# An antibody Fv against a dinitrogenase iron-molybdenum cofactor biosynthesis domain

The antibody covered a patch of strands, loops and short helical stretches on a dinitrogenase iron-molybdenum cofactor biosynthesis domain-containing protein from Chromatiales. This surface was largely polar, with arginines and glutamates lying beside a cluster of hydrophobic side chains.

Target sequence: MRIAVSSQNLRTITAHAGKTRRFLIFEVDGAGTPREVEQLELPNGMALHDYHGPDHPLFTSGLDAVVTGSAGSNFVQRLARAGIRVHATSETDPLAALRALAAGEPLPPPVPHEH

Starting Fv: VH: QVQLKESGPGLVAPSQSLSITCTVSGFSLSASDVHWVRQPPGKGLEWLGIIDDYGDTYYDSALMSRLSISKDNSKSQVFLKMNSLQSTDTAMYYCASDGLDNNFALDYWGQGTLVTVSA VL: DVLMTQTPLSLPVSLGDQASISCRSSQIFPFESQSKVLEWYLQKPGQSPKLLIYKLSNRASGVPDRFSGSGSGTDFTLKISGVEAEDLGVYYCFQNLLDGSTFGGGTQLEIK

Modelled complex:
């Protein structure tokens, strides 16, 4: 499994996946062990919220899923059309979230967004 | 030609507030990040904070209670405000941006504006 | 915030020497990607800083190939092969994180 984590600070799971320009990319093996394999860094103006082209880097990176602190319904729908699942969570530790997903365990739910 | 220019008050009394304007040209604030950096005389560079292309702000943790960054995209201006000035806030103040280079770095810097906090 | 410590504070050289400047993070980065957002800047007397290296090892436009950046974990290095007079000034490392960016304390490169 190839999973991207929205991470503006490259340390924790951050919110607002559609506005995010930095993603940590992990591969999760058959034993459920996550390993960081690369960083996806989007240029200014290419966060998915602002880019509507068909060949966005999120769609061409071979991802099975995205883990994020929050994502809008448009983000989720666009990724679903590309076969990419979106997991929103209040978990801030990328490795903890990825281990839970690999084990089939529920993630803590996302923090309700403010108006 | 990407350019940034700071404009500040020069001299400010202690306990007052600092306001500096960064005017940019050659790129859009709606598509780039702007950082604020200061340098006390004879000392090193200190990162103060950032306003991103969406207008979200982040600050140095030690200074965040006194800092405010905002912008007006239509005027190509970014604003730094610092409250409760002390003599240790005397510094050259810079704004910097990646402009059009899309590498997240501080590729373009203003010339700086000196702010002196003195009675 | 992460503290970035530079050594040496002052580095006297002769022109043509090799120079090596170290930058060390106060915290272990949990992900290799954090170490890859390290930058180096040169500030010449009376001037604004200039970008030399971004993303650990990429030279900015117009920067000569005598400058090279490297590092992993908490330890980062800028090397200058064959120092020229235009290279003199203060070098800063900078960890470019969105919510906690930090400059190192600086290293003065100067003539012996």
């Amino acid at each position: 499994m190839r999973i991207a984590v929205s991470s503006q600070n490259l340390r924790t799971i951050t919110a607002h996946a559609g506005k995010t320009r930095r993603f940590l990319i992990f591969e999760v093996d058959g034993a459920g062990t996550p390993r960081e394999v690369e960083q996806l860094e989007l240029p200014n103006g290419m966060a998915l919220h602002d880019y509507h082209g068909p060949d966005h880097p999120l769609f061409t990176s071979g991802l099975d899923a995205v883990v994020t602190g929050s994502a809008g319904s448009n983000f989720v729908q666009r990724l679903a059309r590309a076969g990419i699942r979106v997991h929103a969570t209040s978990e801030t530790d990328p490795l903890a979230a990825l281990r839970a997903l690999a084990a089939g365990e529920p993630l803590p739910p996302p923090v309700p967004h403010e108006h | 030609q990407v350019q940034l220019k700071e404009s500040g008050p020069g001299l400010v009394a202690p306990s007052q507030s600092l306001s500096i304007t960064c005017t940019v040209s050659g790129f859009s604030l709606s598509a780039s990040d702007v950082h604020w950096v200061r340098q006390p005389p004879g000392k090193g560079l200190e990162w103060l904070g950032i306003i991103d292309d969406y207008g979200d702000t982040y600050y140095d943790s030690a200074l965040m209670s006194r800092l405010s960054i905002s912008k007006d995209n239509s005027k190509s201006q970014v604003f730094l405000k610092m409250n409760s000035l002390q003599s240790t806030d005397t510094a050259m103040y810079y704004c910097a941006s990646d402009g059009l280079d899309n590498n997240f770095a501080l590729d373009y810097w203003g010339q700086g504006t000196l702010v002196t906090v003195s009675a | 915030d992460v503290l970035m410590t530079q050594t040496p504070l002052s580095l006297p050289v002769s022109l043509g020497d090799q120079a090596s400047i170290s930058c060390r993070s106060s915290q272990i980065f949990p992900f290799e990607s954090q170490s890859k957002v390290l930058e180096w800047y040169l500030q010449k007397p009376g001037q604004s800083p200039k970008l030399l290296i971004y993303k650990l090892s990429n030279r900015a436009s117009g920067v000569p190939d005598r400058f090279s950046g490297s590092g992993s974990g908490t330890d980062f290095t800028l090397k200058i092969s064959g120092v020229e007079a235009e290279d003199l000034g203060v070098y800063y490392c900078f960890q470019n994180l969105l919510d906690g960016s930090t400059f190192g304390g600086g290293t003065q490169l100067e003539i012996k």

Every structure and binding effect described here was computed, and none was measured. Numbering runs sequentially along each chain rather than following an antibody scheme. Antibody residues are labelled heavy or light, and the rest belong to the target.

In the starting model, the heavy chain reached from target K19 and R21 across to P43, N44 and D50. The light chain lay over the Q8 to R11 loop and the strand carrying E36, Q39 and E41. Each mutant was compared with the parent sequence, meaning the best design up to that point.

## 1. Light S33->Y

Light S33->Y, in CDR-L1, made the modelled interface deteriorate sharply. The serine had hydrogen-bonded to target E36 through both backbone and side chain while resting against Q39. The mutant could not be placed reliably, but a tyrosine hydroxyl sits much farther from the backbone and probably could not serve the same close fit.

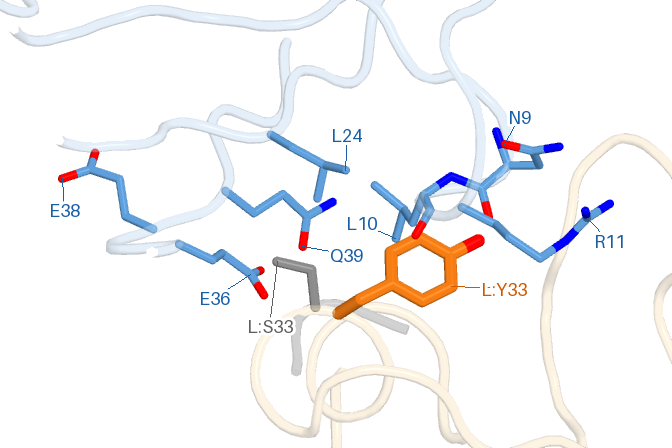
Light S33->Y overlaid on the parent pose near target E36 and Q39, with the old side chain gray, the new one orange and target residues blue. Each close-up shows one of several predicted models, with close polar atoms joined by dashes; the text counts only contacts that most of the models share.

## 2. Light D99->N

The light D99->N mutant was a far poorer predicted binder. This CDR-L3 aspartate had touched and hydrogen-bonded to target N9, whereas the mutant found no dependable orientation. Asparagine is almost the same size, which suggested that the charge, or the carboxylate's strength as an acceptor, mattered.

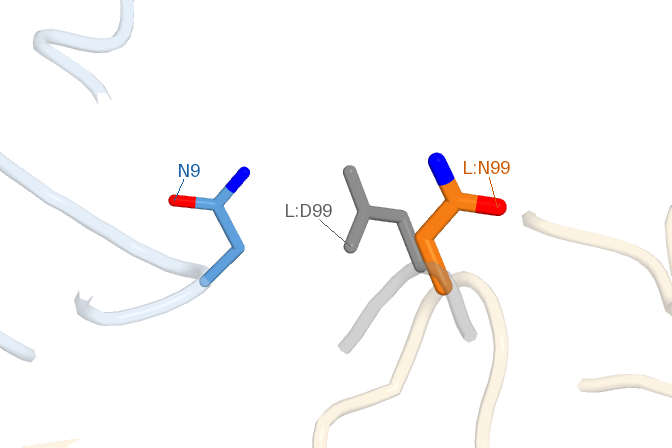
Light D99->N beside target N9, superposed on the parent pose.

## 3. Light F31->Y

Light F31->Y was predicted to be harmful. The CDR-L1 phenylalanine had nestled among target L24, F26, P94 and L95, flanked by R11 and E36. An added hydroxyl may have been awkward to accommodate on this parent, although the mutant's placement was too uncertain to show why.

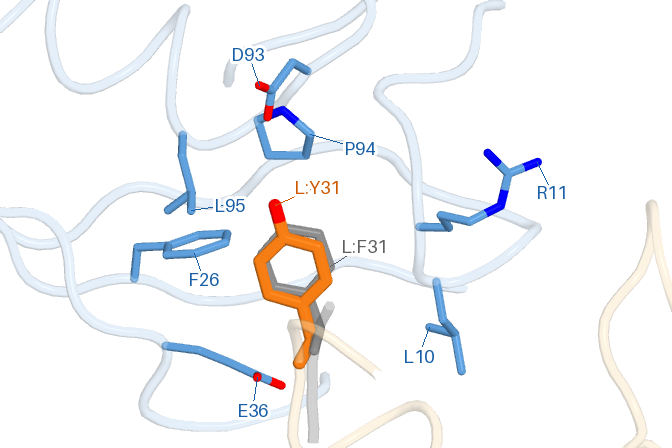
Light F31->Y with target R11, F26, D93, P94 and L95.

## 4. Heavy N102->W

With heavy N102->W, in CDR-H3, the modelled interface deteriorated. The asparagine had lain against target P43. Tryptophan often stacks well on proline, but no trustworthy binding geometry emerged, perhaps because this spot suited a shorter side chain.

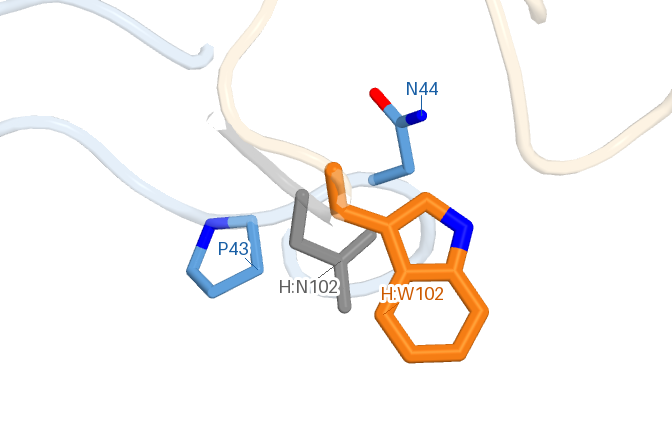
Heavy N102->W laid onto the parent pose by target P43 and N44.

## 5. Light Q34->W

Light Q34->W was predicted to be very harmful. The flexible CDR-L1 glutamine had leaned on target L10 and R11. A rigid indole may have been too bulky for that loop, though the model left the mutant's position unresolved.

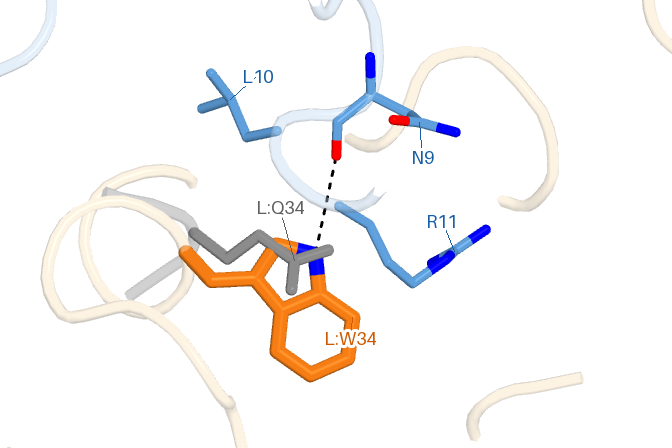
Light Q34->W next to target N9, L10 and R11.

## 6. Light F31->W

Light F31->W gave a much poorer predicted binder, with no well-defined docking. The phenyl ring had fitted the hydrophobic cluster around target L24, F26 and P94. Tryptophan fared worse than tyrosine had, as might be expected if the site had little room for a wider ring system.

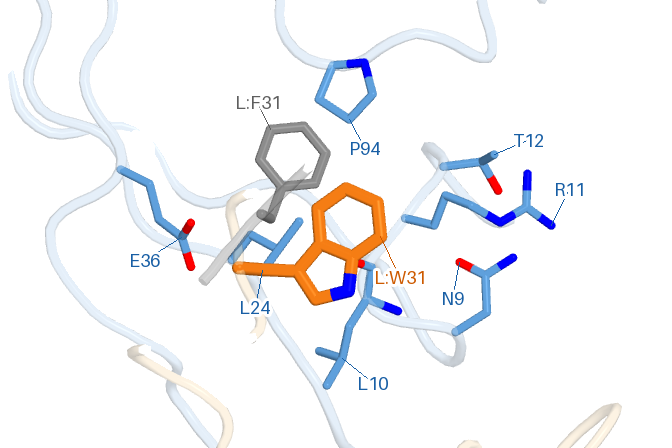
Light F31->W superposed on the parent pose among target R11, L24, E36 and P94.

## 7. Light S33->Q

The modelled interface deteriorated greatly with light S33->Q, and the mutant's contacts could not be assigned. Glutamine can donate hydrogen bonds, as the serine had done to target E36, but from a longer arm. Polarity alone was apparently not enough here.

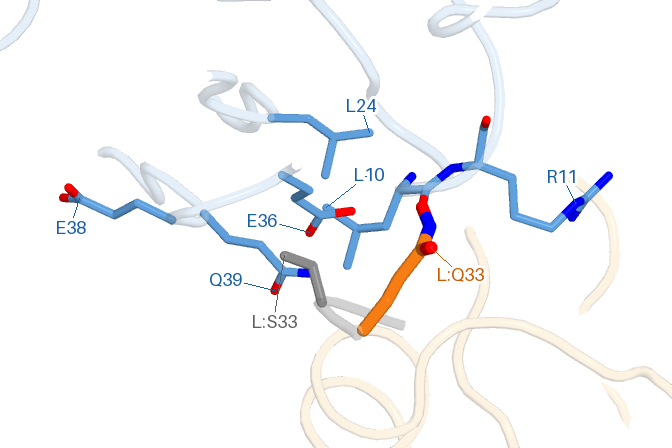
Light S33->Q near target E36, E38 and Q39.

## 8. Heavy D101->E

Heavy D101->E improved the modelled interface. Neither acid made a persistent target contact from this CDR-H3 position, and elsewhere heavy Y54 lost its packing on target A47. The contacts did not explain the gain, though the extra methylene may have altered how the loop sat. This mutant became the parent sequence.

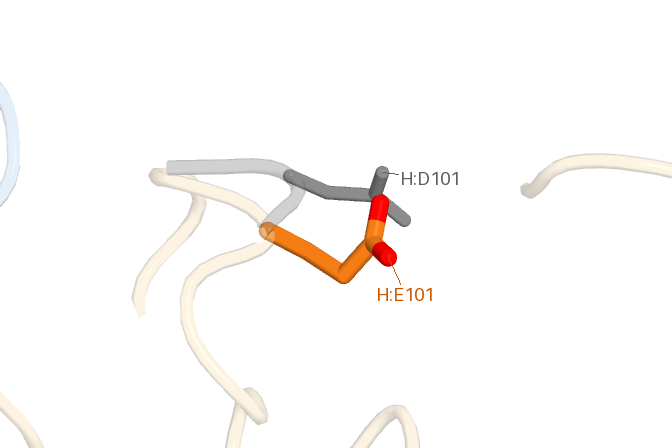
Heavy D101->E, with no target residue near enough to be drawn.

## 9. Light S33->F

Light S33->F was predicted to be strongly harmful. In the new parent, the serine still hydrogen-bonded to target E36 and fitted against L10 and Q39. Phenylalanine offered no side-chain donor and had no settled placement. Together with tyrosine and glutamine, it pointed to a tight limit on size.

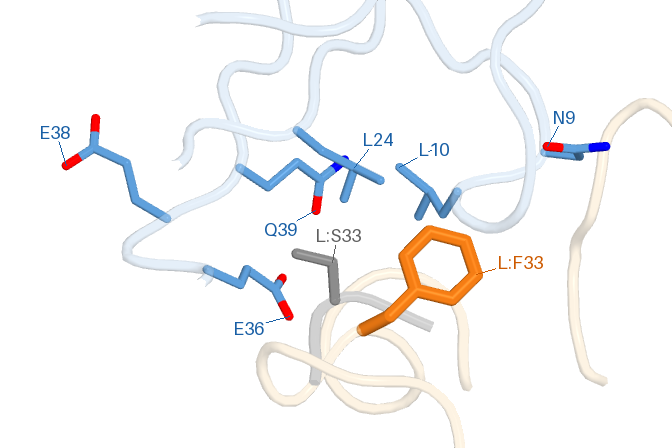
Light S33->F overlaid on the parent pose beside target L10, E36 and Q39.

## 10. Light N96->R

The light N96->R mutant was a far poorer predicted binder. This CDR-L3 asparagine had only grazed target R22 in the parent. The mutant's arrangement was uncertain, but a long, positive side chain so near another arginine could have brought both crowding and repulsion.

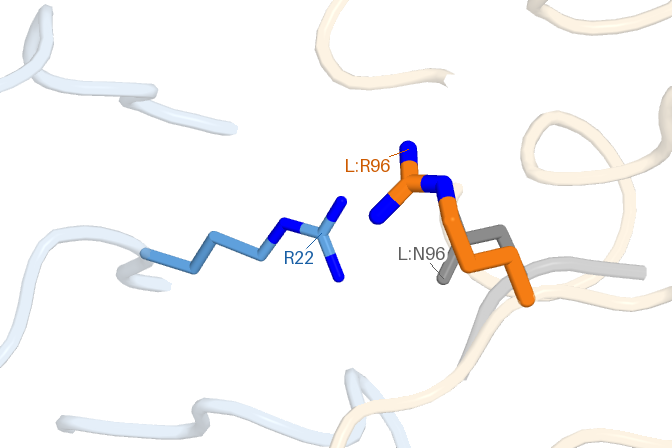
Light N96->R alongside target R22.

## 11. Heavy F104->L

Heavy F104->L caused a steep deterioration of the modelled interface. The CDR-H3 phenylalanine had packed against target R21, R22 and E41, while the mutant yielded no convincing complex. Leucine is still hydrophobic but lacks the flat aromatic face that probably suited those arginines.

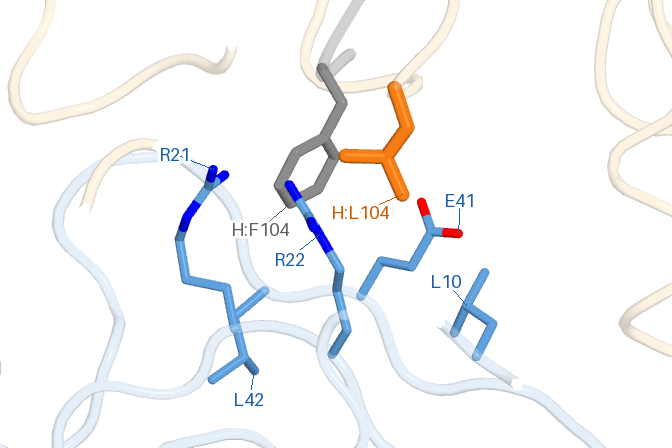
Heavy F104->L with target R21, R22 and E41.

## 12. Heavy N102->Q

Heavy N102->Q produced a poorer predicted binder. In this parent, the asparagine packed on target P43 and N44 and hydrogen-bonded with N44. Glutamine kept only the packing on N44, suggesting that its amide reached too far. Restored contacts of heavy Y54 with target A47 and light N96 with R22 did not compensate.

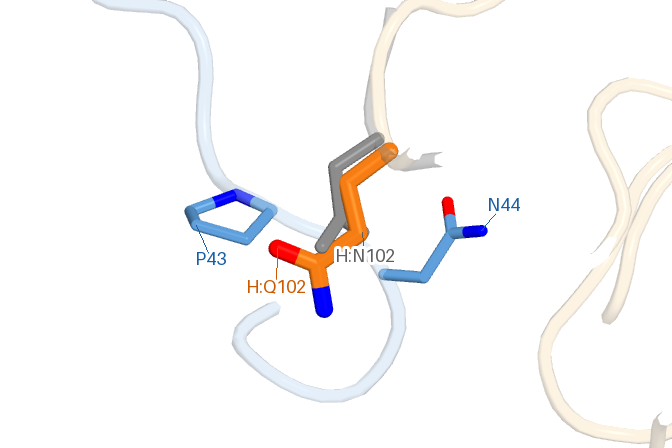
Heavy N102->Q at target P43 and N44.

## 13. Heavy D52->W

Heavy D52->W, in CDR-H2, was predicted to be helpful. The aspartate had no lasting target contact, whereas the indole reached target Q8 and packed on it. Neighbouring heavy D53 was also no longer close to the like-charged target D50, although light V37 lost touch with L10. Added packing and reduced repulsion may both have contributed, and the mutation joined heavy D101->E in the parent sequence.

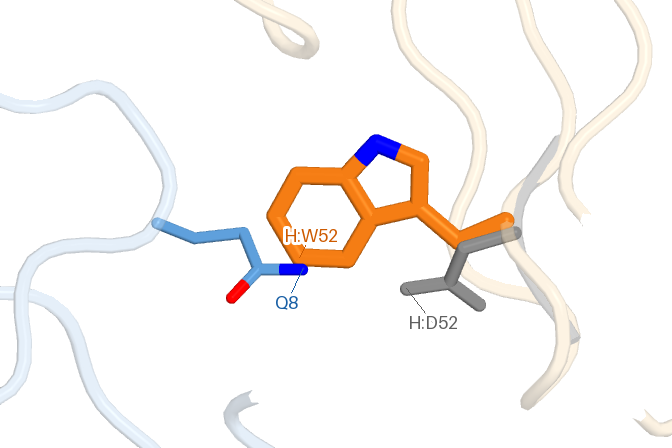
Heavy D52->W beside target Q8.

## 14. Heavy D98->N

The modelled interface improved with heavy D98->N. Both the acid and the amide hydrogen-bonded to target N44 from CDR-H3, so the partner stayed the same while the charge disappeared. Elsewhere, heavy D53 gained packing on target R21 and heavy Y54 on A47 and H49, while heavy N102 stopped packing on N44 and light Q34 on L10. A neutral group may have been cheaper to bury, and the mutation was carried forward.

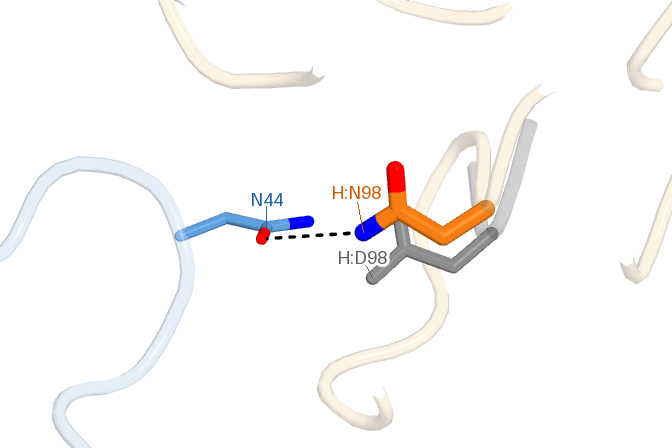
Heavy D98->N next to target N44.

## 15. Light L98->I

Light L98->I, in CDR-L3, was predicted to be harmful. Leucine had packed on target R22, but isoleucine, which branches nearer the backbone, lay against N9 instead. Heavy D53 lost its packing on target R21, and heavy Y54 on A47 and H49. New contacts, including hydrogen bonds from heavy Y54 to H49 and heavy D56 to Q8, did not offset what looked like a shift in fit.

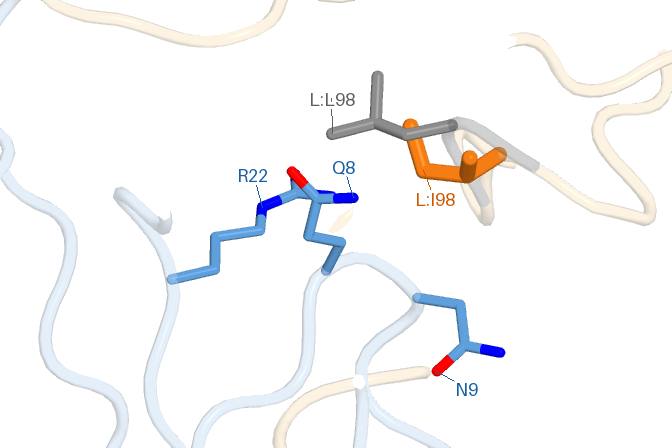
Light L98->I among target Q8, N9 and R22.

## 16. Heavy D33->E

Heavy D33->E made a much poorer predicted binder, even though this CDR-H1 position kept its salt bridge with target R21. Light D99 gained a salt bridge to R11 and light F31 touched E36, but heavy D53 lost packing on R21 and heavy Y54 on A47 and H49. The longer acid may have displaced the heavy chain, though these changes did not fully explain so large a drop.

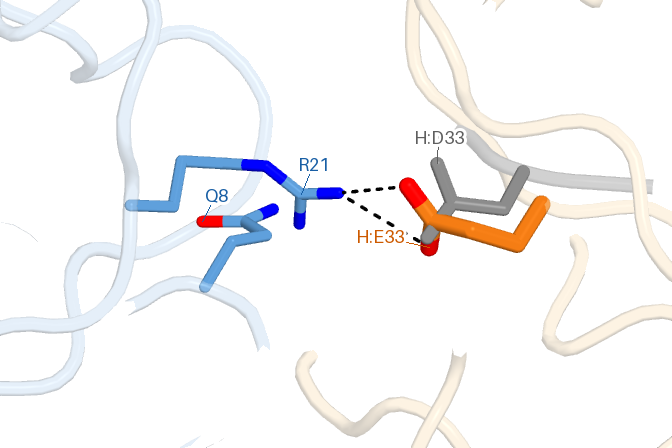
Heavy D33->E with target Q8 and R21.

## 17. Light F31->Y

On the current parent, light F31->Y was predicted to be harmless, without any clear gain. Tyrosine kept the packing on target R11, L24, F26, P94 and L95, added a contact with E36 and hydrogen-bonded to D93. That bond may have just repaid the cost of desolvating the hydroxyl. The contrast with mutant 3 suggested that tolerance depended on the rest of the antibody. The parent sequence kept phenylalanine.

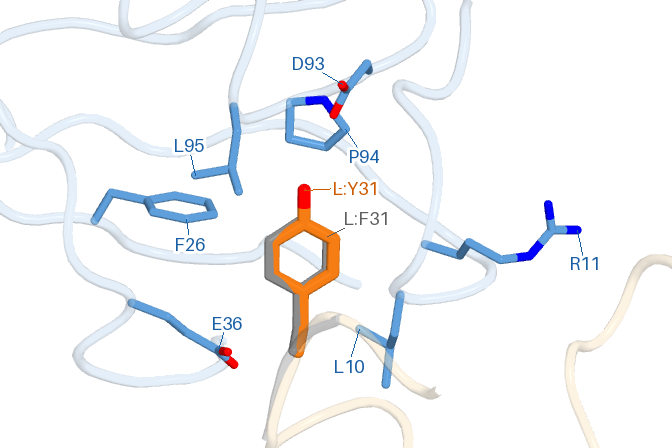
Light F31->Y amid target R11, F26, E36, D93, P94 and L95.

## The resulting design

The best design carried heavy D52->W + D98->N + D101->E, with the light chain unchanged. It was a far better predicted binder than the starting Fv, and its interface was modelled with confidence.

Final Fv: VH: QVQLKESGPGLVAPSQSLSITCTVSGFSLSASDVHWVRQPPGKGLEWLGIIWDYGDTYYDSALMSRLSISKDNSKSQVFLKMNSLQSTDTAMYYCASNGLENNFALDYWGQGTLVTVSA VL: DVLMTQTPLSLPVSLGDQASISCRSSQIFPFESQSKVLEWYLQKPGQSPKLLIYKLSNRASGVPDRFSGSGSGTDFTLKISGVEAEDLGVYYCFQNLLDGSTFGGGTQLEIK

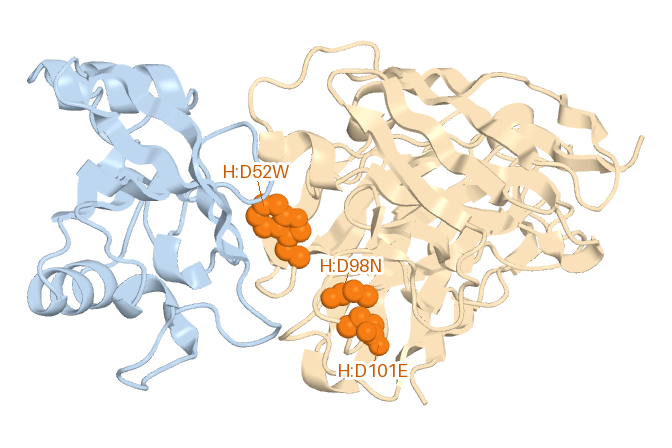
The whole final complex, with the target pale blue, the antibody pale orange and side chains that differ from the start as orange spheres.

## What the predictions favored on this surface

On the light chain, the predictions favored a single aromatic ring at light 31, set against target L24, F26, P94 and L95, with phenylalanine the more dependable choice. They also favored a small serine at light 33 for hydrogen bonding to E36, leucine at light 98 against R22, and aspartate at light 99 facing N9.

On the heavy chain, target R21 was best served by the short acid of heavy D33 and the ring of heavy F104, and tryptophan at heavy 52 added packing on Q8. Target N44 suited short, neutral amides at heavy 98 and 102. Glutamate was preferred at heavy 101, although its backbone made the hydrogen bond to N44 in the final model. Heavy Y54 against K19, A47, H49 and D50, and the salt bridges of heavy D53 with R21 and light K55 with E41, also supported the interface but were never mutated.

The predictions argued against larger side chains at light 33 and heavy 102, tryptophan at light 31 or 34, arginine at light 96 near target R22, and loss of the ring at heavy 104. Even conservative swaps at heavy 33, light 98 and light 99 were predicted to be costly, so established contacts appeared to need a close match in length, branching and charge.